# Side-chain replacements in a minibinder against nucleoside deaminase

The target is a nucleoside deaminase from Pseudomonadota.

Target sequence: MPGEPAHDLAWLRQAIQWAATARARGNRPFGAVIVSAEGLLLAEAYCNTSESGDCTGHAEINALRQLRTPAQLECLAQATLYASAEPCMMCAGAILCSGIRRVVYGVSNDRLRQLCGQRIDAFRSNMAAVELLALAPQPIACVGPLLADEALEPHAGYWGH

Starting binder sequence: MRITQTVEVPRSSSEAELRRLAGEVMEKLRKIARGYGRSVPLEVTLVDERAEELRVDREVVRN

All structures are computed, so every effect on binding is a prediction and not a measurement.

## Trial 1: lysine in place of Gly35

Gly35, in the binder's first helix, makes no stable contact with the target. If lysine takes its place, the binder is predicted to bind far more strongly than the starting design.

Lys35 forms a salt bridge with target Glu131, and this charge pairing probably drives the gain. Binder Tyr36 also gains a hydrogen bond to that glutamate, while binder Met1 and Ile32 settle against target Ala134 and Val130, respectively. This variant becomes the parent sequence, the design on which further replacements are made and judged.

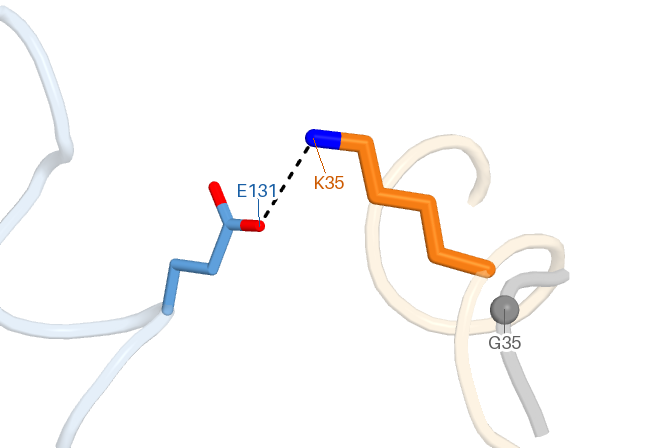
Lysine (orange) in place of Gly35 (gray), with target Glu131 in blue. The close-ups each come from a single predicted structure, whose polar contacts are dashed; the description keeps to bonds found in a majority of the models.

## Trial 2: leucine in place of Arg2, asparagine in place of Thr4

Binder loop residue Arg2 rests against target Pro139, and Thr4, in the first strand, only grazes target Val130 and Ile140 through Cys142. As long as both replacements are included, the binder is expected to outbind the parent sequence by a wide margin.

Asn4 hydrogen-bonds to the backbone of target Ile140 and Cys142 and lies against Ala141, whereas Leu2 only brushes the target. Binder Glu52 gains contact with target Pro5, and binder Ile32 loses target Val130. An amide suits exposed backbone, making Asn4 the likelier contributor, although this trial does not separate the two. Both are carried forward.

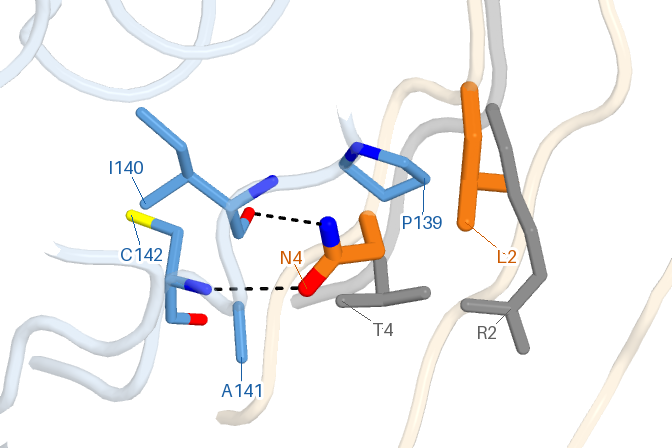
Leucine in place of Arg2 and asparagine in place of Thr4, with target Pro139 through Cys142.

## Trial 3: histidine in place of Asn4, alanine in place of Val7

In the binder's first strand, Asn4 bonds to the target backbone and Val7 contacts target Pro145. With histidine and alanine at these positions, the modelled binder appears to bind far less tightly.

No reliable bound arrangement emerges. Histidine may not reproduce the amide's bonding geometry, and alanine offers the proline less nonpolar surface. The parent sequence is retained.

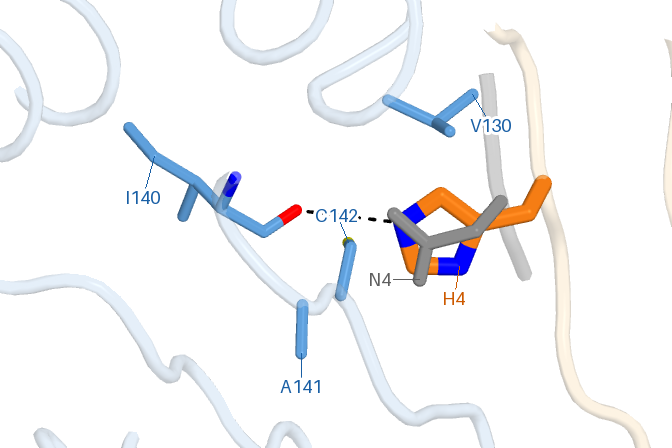
Histidine in place of Asn4, with target Val130 and Ile140 through Cys142.

## Trial 4: isoleucine in place of Asn4, leucine in place of Glu8

Binder Asn4 bonds to target Ile140 and Cys142. Further along the strand, Glu8 pairs its backbone with target Pro145, contacts Leu146 and hydrogen-bonds to the backbone of Leu147. Introducing isoleucine and leucine sharply decreases predicted affinity, and neither is kept.

The binder's placement becomes uncertain. Neither new side chain can hydrogen-bond, which may loosen both ends of the strand.

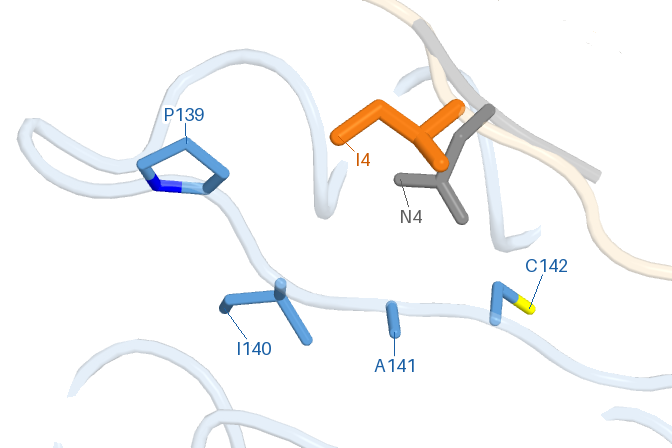
Isoleucine in place of Asn4, with target Pro139 through Cys142.

## Trial 5: glutamine in place of Met1, methionine in place of Arg38

Both positions lie in binder loops: Met1 contacts target Ala134 and Leu135, and Arg38 has no steady partner on the target. The predicted effect of the pair on binding, judged against the parent sequence, is an improvement.

Gln1 skims target Ala134, Ala136 and Pro139, and Met38 skims Ala134. In the binder helix, Ile32 takes over from Leu29 against target Val130, and Tyr36 takes over from Lys35 in nestling against target Glu131, although the salt bridge persists. These small shifts do not clearly explain the gain. Both replacements join the parent sequence.

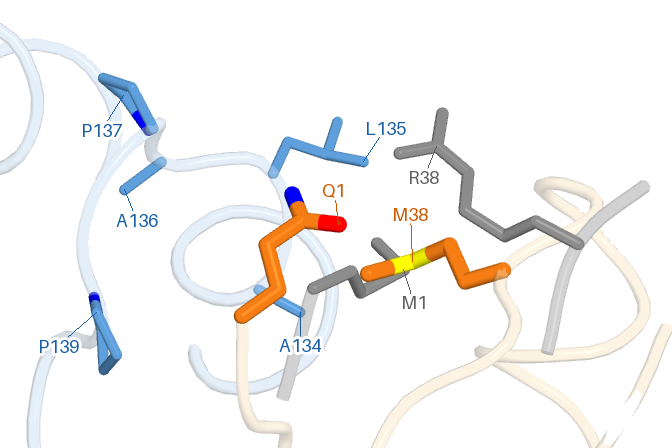
Glutamine in place of Met1 and methionine in place of Arg38, with target Ala134 through Pro137 and Pro139.

## Trial 6: glycine in place of Leu29, glutamate in place of Tyr36

In the binder helix, Leu29 lightly touches target Val130, while Tyr36 hydrogen-bonds to target Glu131 and lies against it and Leu135. The sequence containing glycine and glutamate here is predicted to bind far more loosely and is set aside.

The complex is too uncertain for contacts to be assigned. Glycine may destabilize the helix, and glutamate would bring a like charge near target Glu131.

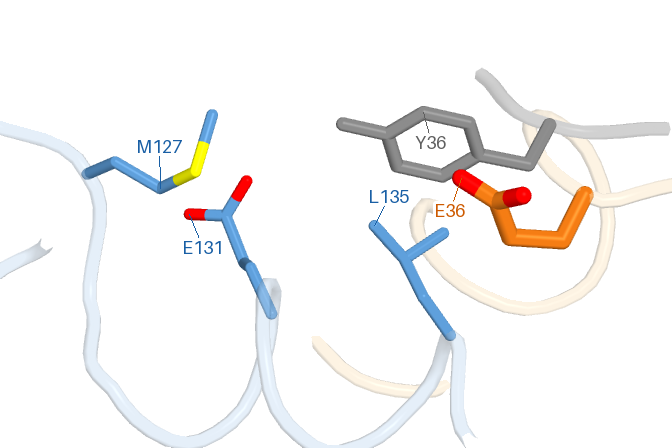
Glutamate in place of Tyr36, with target Met127, Glu131 and Leu135.

## Trial 7: lysine in place of Ile32, valine in place of Ala51

Binder helix residue Ile32 covers target Val130 and Glu131, and loop residue Ala51 sits against target Pro5 and Leu9. If the binder receives both replacements, it is expected to bind much less strongly.

No dependable binding mode is found. Lysine may put a charge against nonpolar surface, or valine may crowd a site suited to alanine. The parent sequence stands.

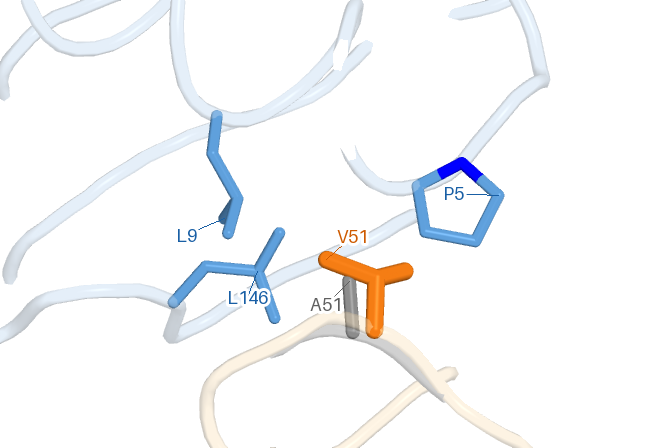
Valine in place of Ala51, overlaid on the parent sequence's pose, with target Pro5, Leu9 and Leu146.

## Trial 8: valine in place of both Asn4 and Glu8

Binder Asn4 hydrogen-bonds to the target backbone at Ile140 and Cys142, and binder Glu8 does so at Pro145 and Leu147. As long as both valines are included, the binder is predicted to fall far short of the parent sequence.

Its position on the target is unresolved. Valine favors strands, but that apparently cannot compensate for removing the polar side chains. Neither replacement is kept.

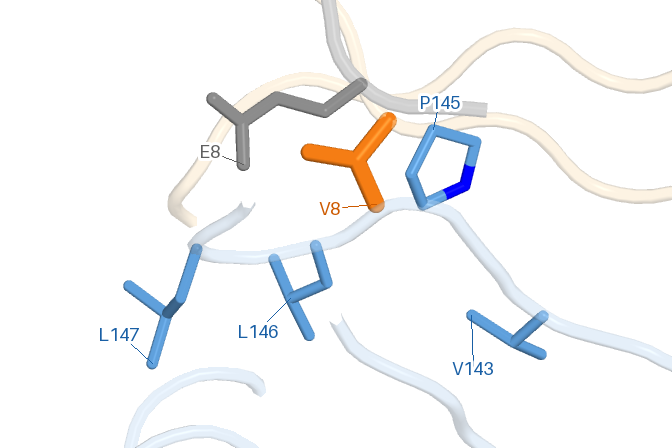
Valine in place of Glu8, with target Val143 and Pro145 through Leu147.

## Trial 9: glutamine in place of Thr6

Midway along the binder strand, Thr6 pairs its backbone with target Cys142 and Gly144 and rests against Val143. With glutamine here, the modelled binder appears to bind much less tightly, so threonine stays.

Gln6 keeps these contacts, but binder Asn4 loses its hydrogen bond to target Ile140. Threonine, branched at its β-carbon, may hold the strand in a shape that positions Asn4.

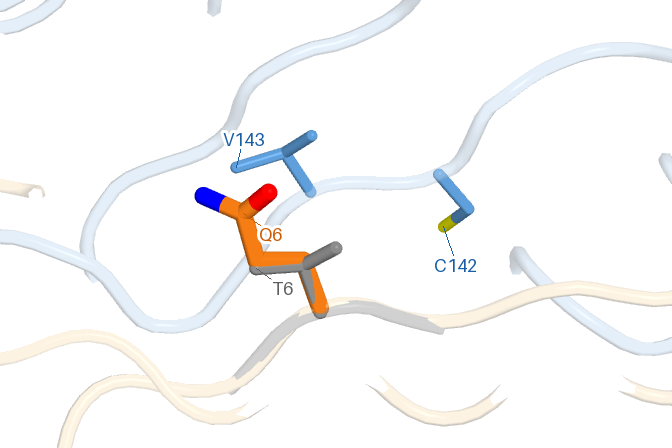
Glutamine in place of Thr6, with target Cys142 and Val143.

## Trial 10: methionine in place of Thr6

Binder Thr6, lying along target Cys142 through Gly144, here gives way to a long nonpolar residue. Introducing methionine greatly decreases computed affinity, and it is not adopted.

As with glutamine, the local contacts survive while the bond from binder Asn4 to target Ile140 disappears. Since polar and nonpolar replacements fare alike, threonine's short, branched shape is probably what matters.

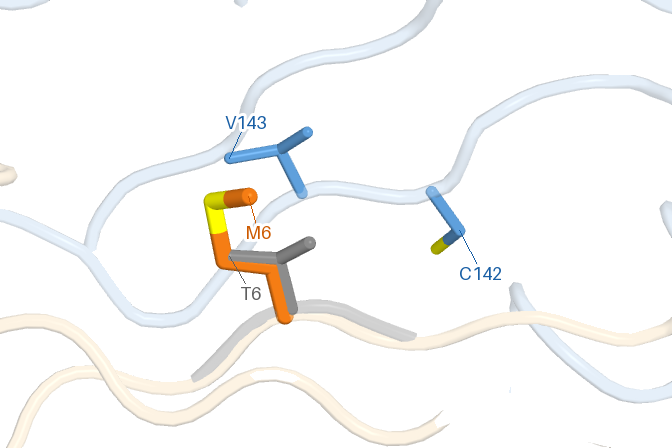
Methionine in place of Thr6, with target Cys142 and Val143.

## Trial 11: glutamate in place of Leu2, leucine in place of Ile32

In the parent sequence, Leu2 now lies against target Pro139, and Ile32 against target Val130 and Glu131. The predicted effect of the two replacements on binding is a large reduction, and both are dropped.

Glu2 still meets target Pro139, while Leu32 keeps target Glu131 but loses Val130. Leucine's different branching may fit poorly, although the new charge at position 2 could also be responsible.

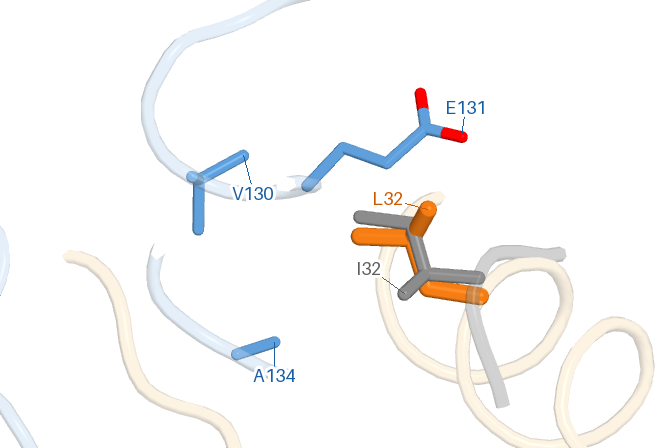
Leucine in place of Ile32, with target Val130, Glu131 and Ala134.

## Trial 12: leucine in place of Asn4, lysine in place of Ile32

Binder Asn4 engages target Ile140 through Cys142, and binder Ile32 contacts target Val130 and Glu131. The sequence containing leucine and lysine is computed to bind much more loosely and is not carried forward.

No well-defined complex results. Lysine could in principle pair with target Glu131, but any such benefit seems outweighed by losing the amide, the branched nonpolar side chain, or both.

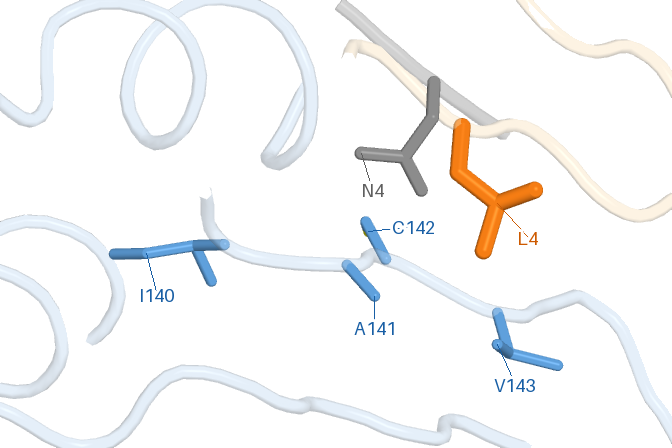
Leucine in place of Asn4, with target Ile140 through Val143.

## Trial 13: threonine in place of Val7, methionine in place of Tyr36

Binder Val7 touches target Pro145, and binder Tyr36 spans target Glu131 and Leu135. If both are replaced, the binder is predicted to bind far less strongly, so the parent sequence is unchanged.

Thr7 only grazes target Gly144 and Pro145. Met36 retains target Leu135 but neither bonds to nor rests against Glu131. Target Val130 loses binder Gln5 and Ile32 while gaining Leu29. Poorer nonpolar contact and the missing tyrosine hydroxyl may both contribute.

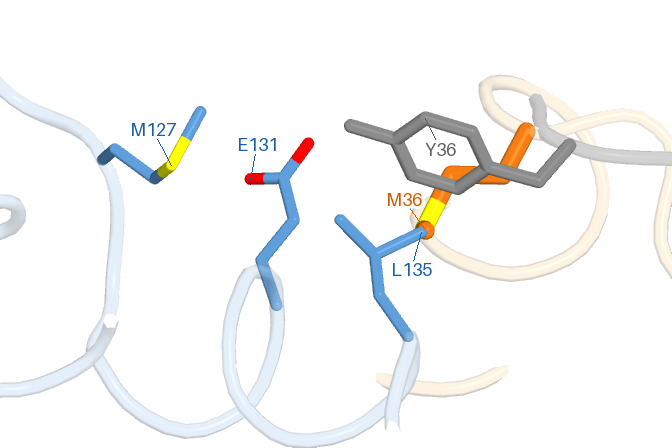
Methionine in place of Tyr36, with target Met127, Glu131 and Leu135.

## Trial 14: valine in place of Arg50, tryptophan in place of Ala51

These binder loop residues meet target Pro5 and Leu9, Arg50 faintly and Ala51 closely. As long as valine and tryptophan are included, the binder is expected to greatly underperform the parent sequence.

Val50 brushes target Pro5, and Trp51 reaches target Pro5, Asp8, Val143 and Leu146 but gives up Leu9. The broader contact does not explain the decline, though the bulky ring may strain the loop. Neither replacement is retained.

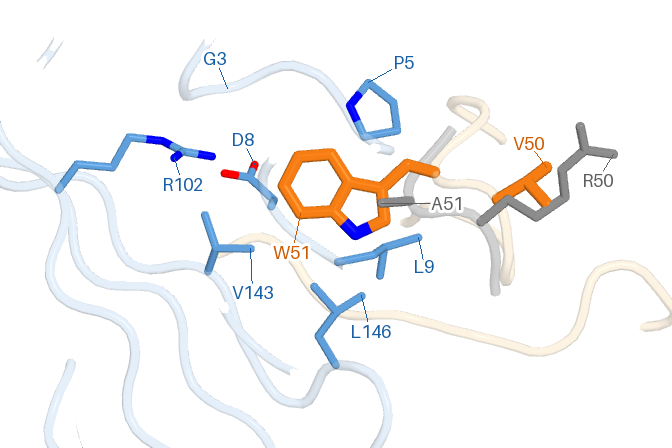
Valine in place of Arg50 and tryptophan in place of Ala51, with target residues including Pro5, Asp8, Leu9, Val143 and Leu146.

## Trial 15: leucine in place of Gln5, phenylalanine in place of Glu52

Binder strand residue Gln5 hydrogen-bonds to target Tyr105 and the Gly144 backbone and contacts Val130. Binder loop residue Glu52 rests on target Pro5. With leucine and phenylalanine, the modelled binder appears to bind far less tightly, and the pair is discarded.

The binder cannot be placed reliably. Leucine may leave glutamine's polar partners unsatisfied, but an effect of phenylalanine cannot be excluded.

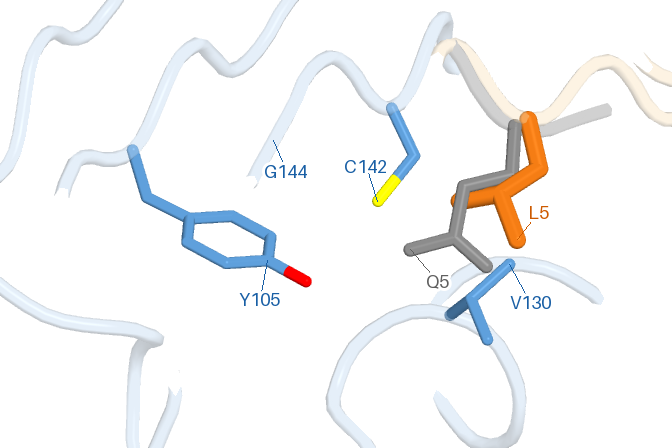
Leucine in place of Gln5, overlaid on the parent sequence's pose, with target Tyr105, Val130, Cys142 and Gly144.

## Trial 16: isoleucine in place of Asn4

Binder Asn4, which bonds to the backbone of target Ile140 and Cys142, is here replaced alone. Introducing isoleucine steeply decreases predicted affinity, so asparagine remains.

Ile4 contacts target Ala141 and pairs with Cys142 through its backbone, but the side-chain hydrogen bonds are gone. Their loss is the likely cause, consistent with the paired replacements that remove Asn4.

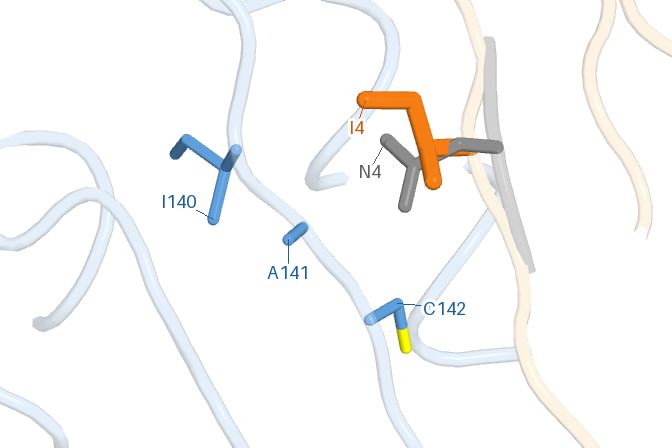
Isoleucine in place of Asn4, with target Ile140, Ala141 and Cys142.

## Trial 17: lysine in place of Thr6, leucine in place of Glu8

Binder Thr6 and Glu8 together run along target Cys142 through Leu147. The computed effect of lysine and leucine on binding, judged against the parent sequence, is a large reduction, and neither is kept.

The bound geometry is uncertain. Lysine is long and unbranched, like the other replacements for Thr6, and leucine lacks glutamate's hydrogen-bonding group, so either may contribute.

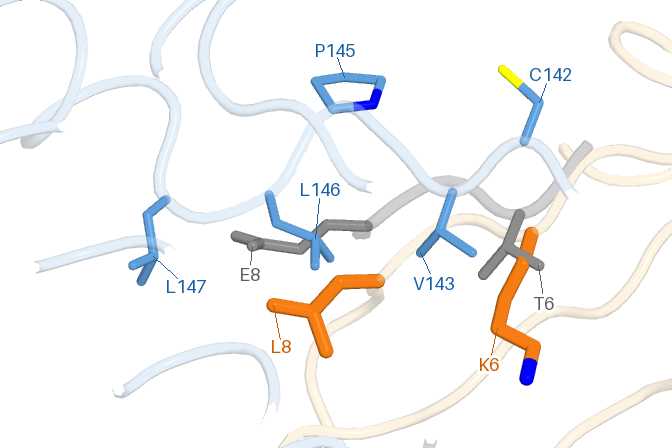
Lysine in place of Thr6 and leucine in place of Glu8, with target Cys142, Val143 and Pro145 through Leu147.

## Trial 18: arginine in place of Lys28

Binder helix residue Lys28 makes only glancing contact with target Ala128 and Val130. The sequence containing arginine is predicted to bind about as tightly as the parent sequence, which is retained.

Arg28 just reaches target Val130. Exchanging one long, positive side chain for another at the rim of the interface probably changes little.

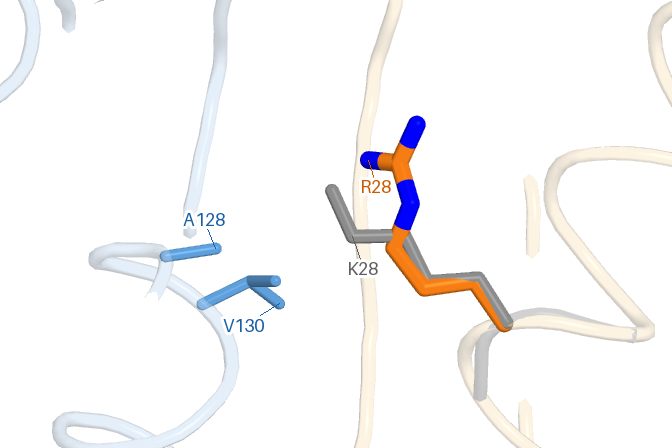
Arginine in place of Lys28, with target Ala128 and Val130.

## The combined replacements at positions 1, 2, 4, 35 and 38

The best design is that of trial 5, carrying Gln1, Leu2, Asn4, Lys35 and Met38. Its interface is modelled with confidence, and it is predicted to bind far better than the starting design.

Final binder sequence: QLINQTVEVPRSSSEAELRRLAGEVMEKLRKIARKYGMSVPLEVTLVDERAEELRVDREVVRN

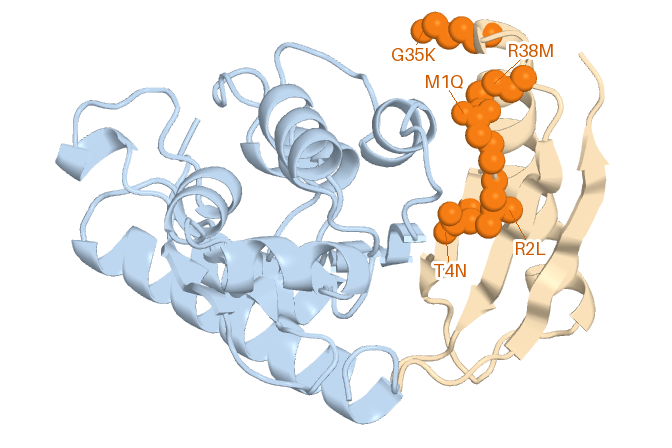
The final complex, with the target pale blue, the binder pale orange and side chains that differ from the start as orange spheres.

The predictions favor a binder strand running along target Ile140 through Leu147, with polar side chains supplementing the backbone pairing. Asparagine at position 4 and short, branched threonine at position 6 have the clearest support, each from single replacements. Paired replacements also point to hydrogen-bonding Gln5 and Glu8, and to nonpolar Val7 against target Pro145.

On the binder helix, the predictions favor a positive Lys35 opposite target Glu131 and, less directly, Ile32 against target Val130 and Tyr36 bridging target Glu131 and Leu135. A small residue at binder position 51 appears to suit target Pro5 and Leu9. The predictions disfavor nonpolar replacements for the strand's hydrogen-bonding side chains, long side chains at position 6 and, more tentatively, bulk at position 51 or negative charge beside target Glu131.